Substitutions in a nanobody directed at a bacterial SnoaL-like domain-containing protein

The target was a bacterial SnoaL-like domain-containing protein.

Target sequence: MLTQEAIKELAIDWYKKLDVHVPMVEVLPLLADAELEMVFPEATVYGYAGFEGWFQRVIRIFFDEVHTVKSVESEISGDKATVKVVVQWEASVWNAPEPFSKRIKCDAFQTWEVKLNDAGKVIISKYIVDGLEYHEGSATL

Starting nanobody sequence: QVQLVESGGGLVQAGGSLRLSCAASGFNFIAITFYWYRQAPGKEREWVAAIKFSDGSTEYADSVKGRFTISRDNAKNTVYLQMNSLKPEDTAVYYCYVRTLFAYWGQGTQVTVSA

The two are predicted to dock like this:
């Protein structure tokens, strides 16, 4: 059954998996495949294949990631919901051969659509990064 | 193809005005906080202004407060910098900058303020 609590648990689980760079097999169960649409500020990707291309690029550039969920607000309609997420994202980048990495910190504002799959699990079918706002002191890269 | 293109620079006498434009393509424009930076000859690049995506709020460097105004037109995918009461020390190449997961700079537009 789709509930506020299940949606919040999904969000926490999702960001924990992103933080530790889990293998694809561990993150894909949280996502739709055929109907998945992910909208990033400079790219829109579709399905597992599209997500994999984006994920593999991100995990090769950014390390020591920390997502801190600030809010998860959802509007449930039957077995679907629209979810507003605010999450603080921290990550490091190293441009070899520089002697030190650089640290970034921002707030990400996101809108998701989630639904119940055939097994009764909550999955993300639309994932929109509405925008990023960098904190004072964040590296500009 | 992500691209930022500045325009509107030129030569102007002190006390005059210019309006710079930054056309953005390949971005989801409404999702982006935009920045203006400038670089004077022999100086490091410095921040000038920002306009946040989340609430449209604006921030300015102390050296330009009250003289410069940043704005955005989402229908035209364009960000503006209105520069009034220009001074010779405003002479610089002005850059449009965005930061997504990655950093993007425009090629810049020259502003020259003569005494």
């Amino acid at each position: 059954m789709l509930t506020q609590e299940a949606i919040k648990e999904l969000a926490i689980d999702w960001y924990k998996k992103l933080d530790v760079h889990v293998p694809m097999v561990e993150v894909l169960p949280l996502l739709a495949d055929a109907e998945l649409e992910m909208v990033f500020p400079e790219a829109t990707v579709y399905g597992y294949a599209g997500f994999e291309g984006w994920f593999q690029r991100v995990i090769r550039i950014f390390f020591d990631e920390v997502h801190t969920v600030k809010s998860v607000e959802s509007e449930i309609s039957g077995d679907k919901a629209t979810v507003k997420v605010v999450v603080q994202w921290e990550a490091s980048v190293w441009n070899a051969p520089e002697p030190f990495s650089k640290r970034i910190k921002c707030d990400a504002f996101q809108t998701w659509e989630v639904k119940l799959n055939d097994a009764g699990k909550v999955i993300i079918s639309k994932y929109i990064v509405d925008g990023l706002e960098y904190h004072e002191g964040s590296a500009t890269l | 193809q992500v691209q930022l293109v500045e325009s509107g620079g030129g030569l102007v006498q002190a006390g005059g005005s210019l309006r710079l434009s930054c056309a953005a393509s390949g971005f989801n424009f409404i999702a982006i906080t935009f920045y203006w930076y400038r670089q004077a000859p022999g100086k490091e690049r410095e921040w000038v202004a920002a306009i946040k995506f989340s609430d449209g709020s604006t921030e300015y460097a102390d050296s330009v407060k009250g003289r410069f105004t940043i704005s955005r037109d989402n229908a035209k995918n364009t960000v503006y910098l209105q520069m009034n009461s220009l001074k010779p020390e405003d002479t610089a190449v002005y850059y449009c900058y965005v930061r997504t997961l990655f950093a993007y700079w425009g090629q810049g537009t020259q502003v020259t303020v003569s005494a």

All structures and binding effects described here were computed by a model, and experiments might show otherwise.

1. Checked in silico, the nanobody mutant p.Ala31Glu/p.Ser54Asp looked like a downgrade from the starting design, which remained the incumbent. Ala31 in CDR1 had rested against target Asp130, and Ser54 in CDR2 had hydrogen-bonded to target Glu133. The mutant could not be placed reliably, but adding carboxylates beside two acidic target residues plausibly caused repulsion.

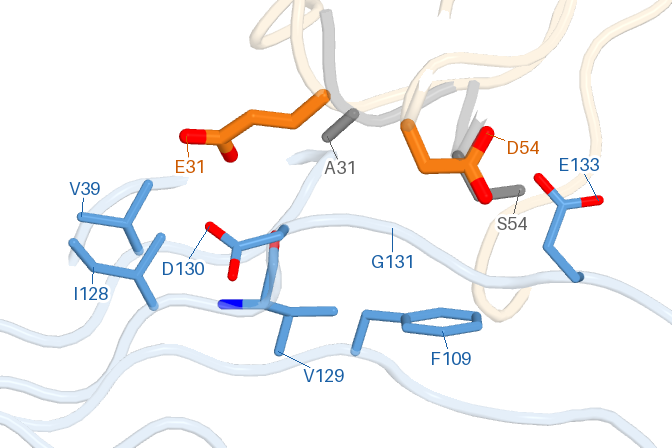
The p.Ala31Glu/p.Ser54Asp substitutions are shown near target Asp130 and Glu133, with old side chains gray, new ones orange and target residues blue. Throughout, dashed lines are the polar contacts of just the one model drawn; the description keeps to bonds found in a majority of the models.

2. The pair p.Phe53Met/p.Leu101Asp was predicted to weaken binding. In the incumbent, Phe53 of CDR2 lay against target Phe109, Asp130, Gly131 and Glu133, while Leu101 of CDR3 met target Phe62 and Trp89. The mutant's binding geometry was uncertain. A charge beside those aromatic rings was probably costly, although losing the ring at binder position 53 may also have mattered.

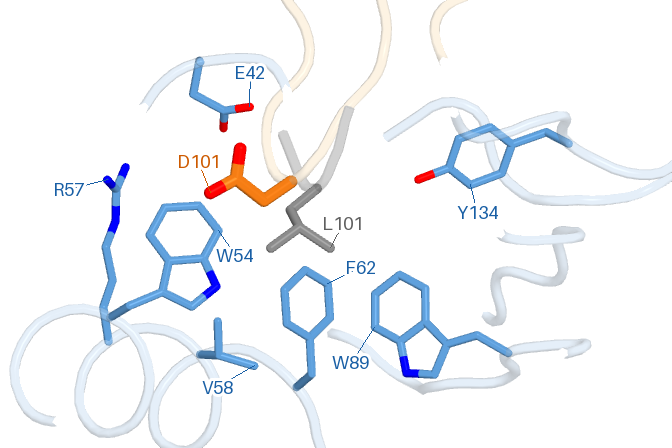
The p.Leu101Asp substitution is laid onto the earlier design's pose, near target Phe62 and Trp89.

3. By the model's reckoning, p.Tyr97Glu/p.Phe102Leu was a weaker binder than the incumbent. Both CDR3 residues had been marginal contacts, Tyr97 grazing target Thr140 and Phe102 grazing target Glu42 and Arg57. Such light contacts did not explain the loss, and the mutant gave no dependable complex to inspect.

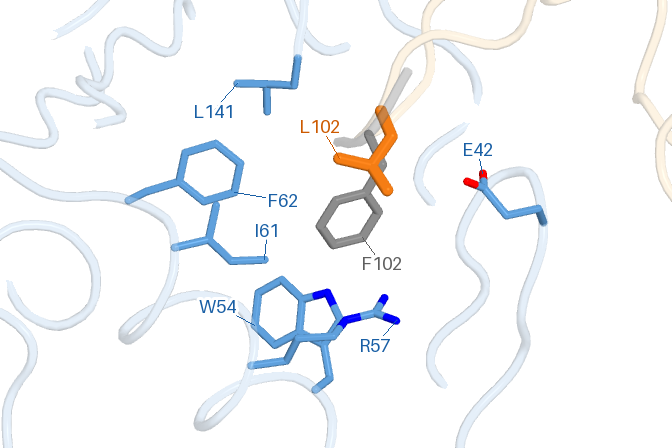
The p.Phe102Leu substitution is shown with target Glu42, Arg57, Ile61 and Phe62.

4. For p.Asn28Ser/p.Tyr97Ser, the computed call was weakened binding relative to the incumbent. Asn28 in CDR1 had formed a backbone-to-backbone hydrogen bond with target Pro41, and Tyr97 had only brushed target Thr140. Serine could in principle keep that bond, so with the mutant's position unresolved, the cause remained unclear.

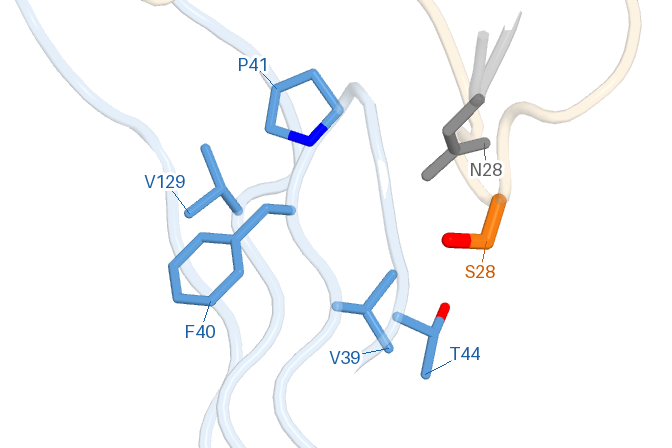
The p.Asn28Ser substitution is shown with target Val39, Phe40 and Pro41.

5. Tested in silico, p.Phe27Gly/p.Arg99Ile appeared to be a step down. Phe27 in CDR1 had lightly touched target Pro41, and Arg99 in CDR3 had leaned on target Tyr134. No trustworthy arrangement emerged for the mutant. Glycine may have loosened CDR1, or the shorter, branched isoleucine may have lacked arginine's reach.

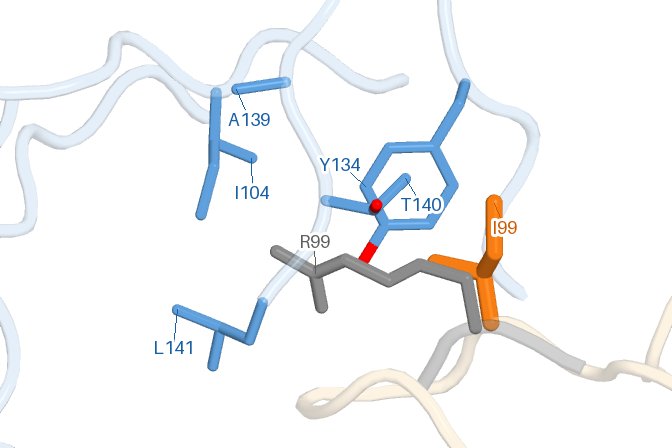
The p.Arg99Ile substitution is shown with target Tyr134, Ala139 and Thr140.

6. The substitutions p.Lys52Arg/p.Leu101Ala weakened predicted binding. Lys52 in CDR2 had lain against target Glu133, and Leu101 against target Phe62 and Trp89. The new contacts could not be established. Because arginine preserved the charge whereas alanine removed most of a hydrophobic side chain, position 101 seemed the likelier cause.

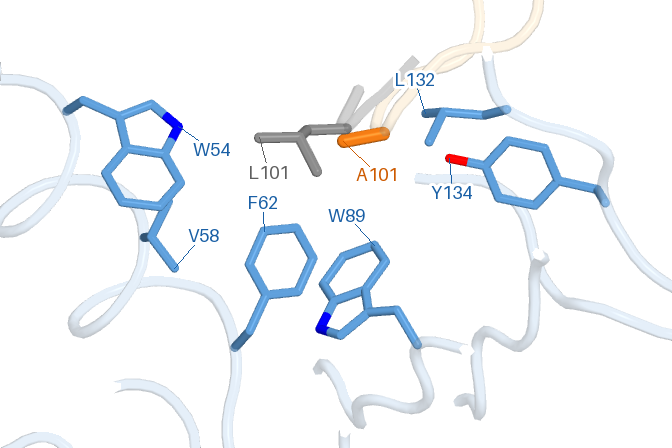
The p.Leu101Ala substitution is shown with target Phe62 and Trp89.

7. As the model judged it, p.Leu101Val/p.Phe102Ser bound less well than the incumbent, still the starting design. The mutant had no reliable placement. Valine may have been too short to reach target Phe62 and Trp89 as leucine had, while serine removed a ring that had skimmed target Glu42 and Arg57.

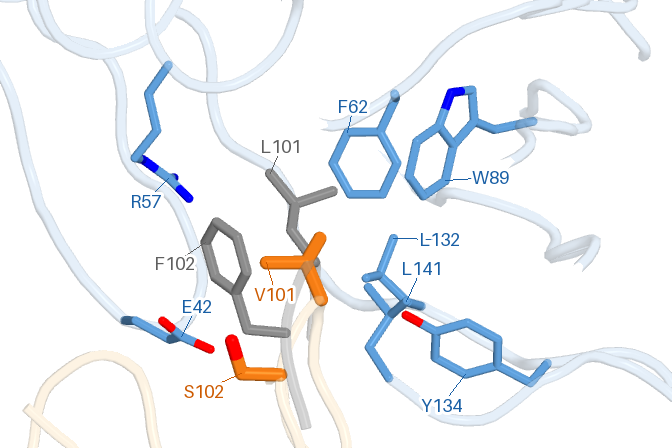
The p.Leu101Val/p.Phe102Ser substitutions are shown with target Arg57, Phe62 and Trp89.

8. For p.Phe53Trp/p.Ser54Arg, the computed call was greatly improved binding, and this mutant became the incumbent. Trp53 kept phenylalanine's contacts with target Phe109, Asp130, Gly131 and Glu133 and added a hydrogen bond to the backbone of target Leu132. Arg54 exchanged serine's hydrogen bonds to target Glu133 for a salt bridge and also reached target Phe109. Elsewhere, binder Val2, Ile32 and Tyr97 settled against target Glu42, Pro41 and Thr140, respectively. A larger ring bearing a hydrogen-bond donor, beside a positive charge, plausibly suited this acidic strand, although neither substitution could be credited alone.

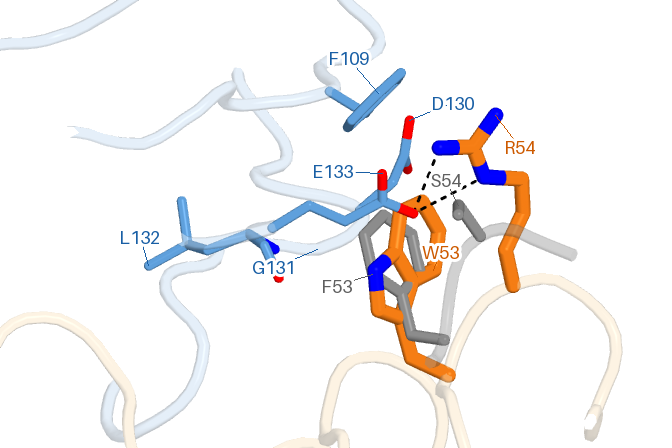
The p.Phe53Trp/p.Ser54Arg substitutions are shown with target Phe109, Leu132 and Glu133.

9. Checked in silico, p.Arg99Lys/p.Phe102Tyr looked like a severe downgrade. In the new incumbent, Arg99 lay on target Tyr134 and hydrogen-bonded to target Ser138 and the backbone of Ala139. Lys99 contacted target Tyr134 and Thr140 but made neither bond. Phe102 had by now nestled against target Arg57, Ile61 and Phe62, and Tyr102 lost the last of these. Charge alone apparently could not replace the guanidinium group, or the added hydroxyl suited the hydrophobic patch poorly.

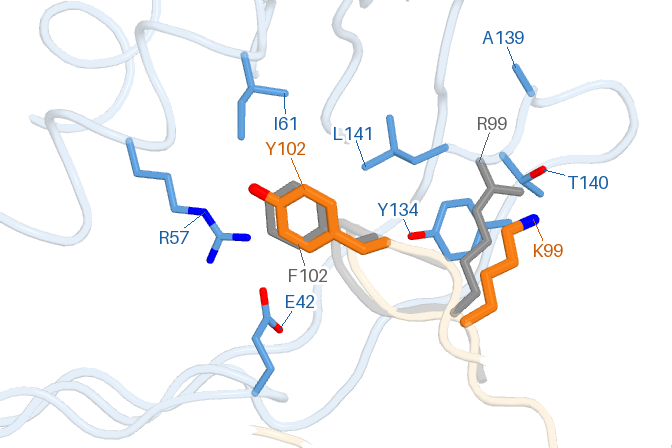
The p.Arg99Lys/p.Phe102Tyr substitutions are shown with target Arg57, Ile61, Tyr134 and Ala139.

10. The pair p.Tyr97Trp/p.Tyr104Thr was predicted to weaken binding sharply. Tyr97 had rested on target Thr140, while Tyr104, also in CDR3, had made only glancing contact with target Glu42. The mutant could not be positioned with confidence, and these modest contacts did not account for so large a loss.

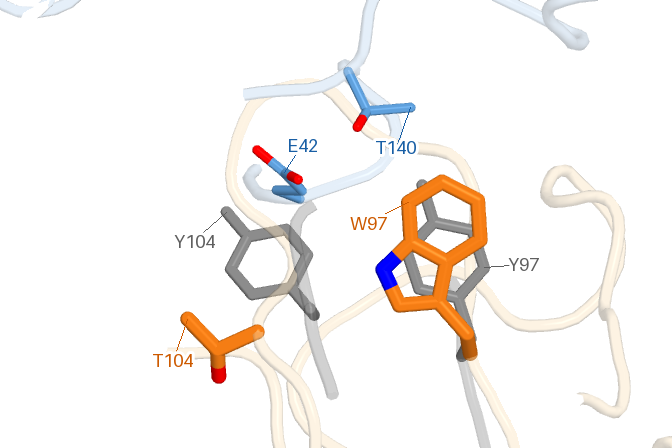
The p.Tyr97Trp/p.Tyr104Thr substitutions are shown with target Glu42 and Thr140.

11. By the model's reckoning, p.Trp53Phe/p.Arg99Trp was a far weaker binder than the incumbent. The restored Phe53 covered the same surface and touched target Leu132 but could not hydrogen-bond to its backbone. Trp99 spread across target Ile104, Tyr134, Ala139, Thr140 and Leu141 and hydrogen-bonded to Tyr134, yet gave up arginine's bonds to Ser138 and Ala139. Binder Ala31 gained contact with target Asp130, while binder Tyr97 lost its hold on target Thr140. Broader packing seemingly failed to compensate for the particular hydrogen bonds lost.

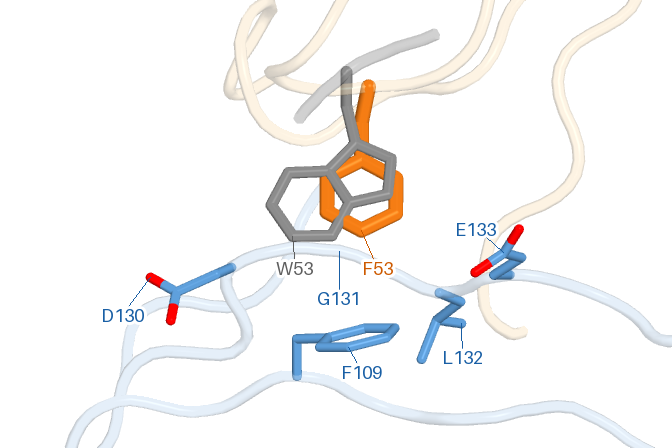
The p.Trp53Phe substitution is shown with target Phe109, Gly131 and Leu132.

12. For p.Arg54Lys/p.Ala103Asp, the computed call was improved binding, and both substitutions were carried into the new incumbent. Ala103 in CDR3 had rested against target Leu141; Asp103 kept that contact and added a hydrogen bond to its backbone. Lys54 only grazed target Phe109 and Glu133, forfeiting arginine's salt bridge, and binder Tyr97 no longer packed against target Thr140. The new hydrogen bond offered the most visible explanation, but its contribution was not isolated.

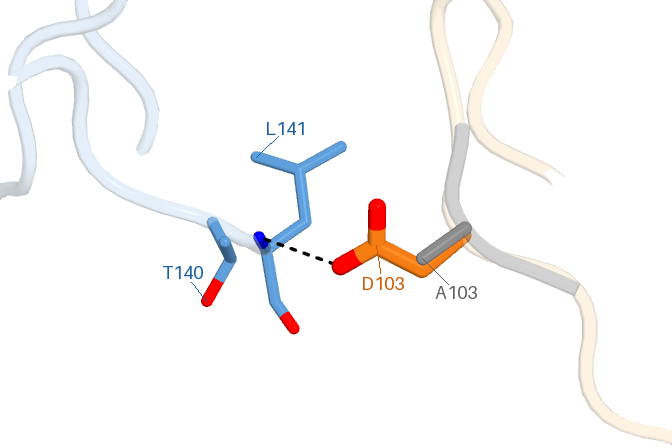
The p.Ala103Asp substitution is shown with target Thr140 and Leu141.

13. Assessed in silico, p.Phe27Gly/p.Tyr104Asn looked like a major step down. Both aromatic residues had pressed against target Glu42 in the incumbent. Gly27 scarcely reached target Pro41 and Glu42, Asn104 made no lasting contact, and binder Trp53 lost its packing against target Glu133. The two rings probably helped seat the nanobody around the target loop bearing Glu42.

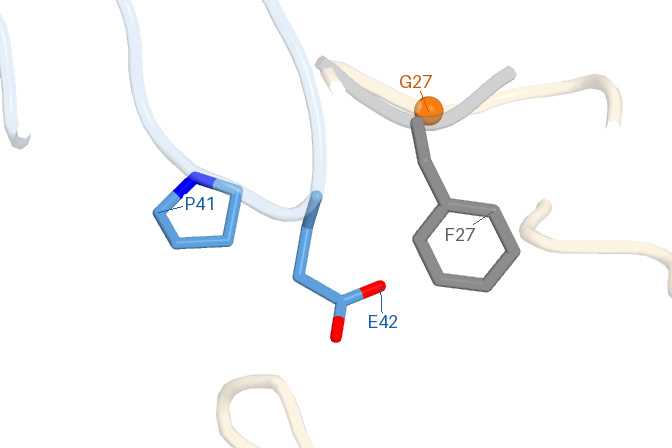
The p.Phe27Gly substitution is shown with target Pro41 and Glu42.

14. The substitutions p.Arg99Val/p.Phe102Met greatly weakened predicted binding. Val99 retained contact with target Tyr134 but lost Thr140 and the hydrogen bonds to Ser138 and Ala139. Whereas Phe102 had sat against target Arg57, Ile61 and Phe62, Met102 merely brushed target Glu42, Ile61 and Leu141. A new contact between binder Asp103 and target Thr140 apparently could not offset losing both polar anchoring and aromatic packing.

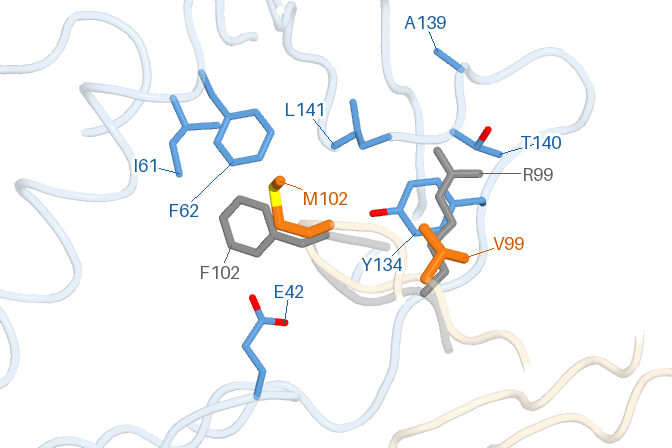
The p.Arg99Val/p.Phe102Met substitutions are shown with target Ile61, Phe62, Tyr134 and Ala139.

15. In the model's estimation, p.Lys54Arg/p.Leu101Met was about as good a binder as the incumbent, which was retained. Arg54 recovered the salt bridge to target Glu133 and the packing against target Phe109. Met101 kept leucine's contacts with target Phe62 and Trp89 and extended to Trp54 and Val58 of the target's helix. These extra contacts brought no clear predicted gain, so the substitutions may each have been neutral or may have cancelled out.

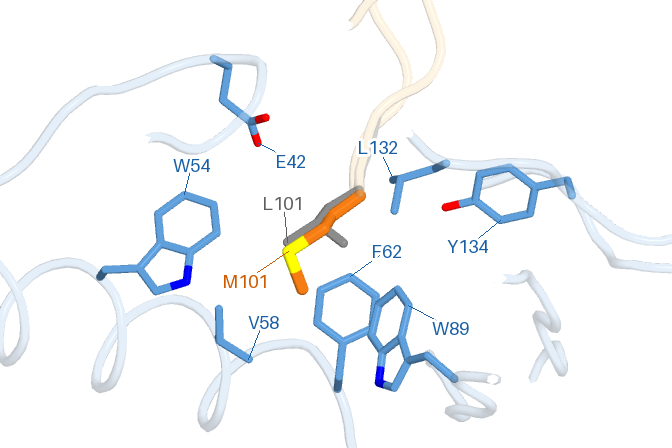
The p.Leu101Met substitution is shown with target Trp54, Val58, Phe62 and Trp89.

The best design overall was therefore mutant 12, which carried p.Phe53Trp/p.Ser54Lys/p.Ala103Asp relative to the starting nanobody. It was predicted to bind far better than the start, through a confidently modelled interface.

Final nanobody sequence: QVQLVESGGGLVQAGGSLRLSCAASGFNFIAITFYWYRQAPGKEREWVAAIKWKDGSTEYADSVKGRFTISRDNAKNTVYLQMNSLKPEDTAVYYCYVRTLFDYWGQGTQVTVSA

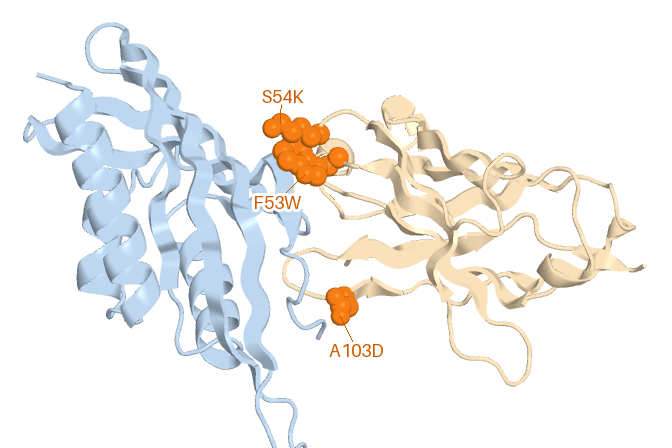
The whole final complex is shown with the target pale blue, the binder pale orange and the side chains that differ from the start as orange spheres.

Taken together, the predictions favored the following features, all inferred from paired substitutions and modelled contacts. In CDR2, they favored tryptophan at position 53, against target Phe109 and the strand from Asp130 to Glu133, with lysine or arginine at 54; a salt bridge there appeared dispensable. In CDR3, they favored arginine at 99 and aspartate at 103 for hydrogen bonds to the target loop from Ser138 to Leu141. They also favored leucine or methionine at 101, against target Phe62 and Trp89, and phenylalanine at 102, against target Arg57, Ile61 and Phe62. Target Pro41 and Glu42 were enclosed by the binder's aromatic Phe27 and Tyr104, the backbone of Asn28, and Val2, Ile32 and the hydrogen-bonding Thr100, these last three never having been varied.

The predictions argued against acidic residues at binder positions 31 and 54, short or charged side chains at 101, and the loss of the rings at 27 and 104. Every mutant that replaced Tyr97, Arg99 or Phe102 was also predicted to bind less well, even when the replacement was conservative.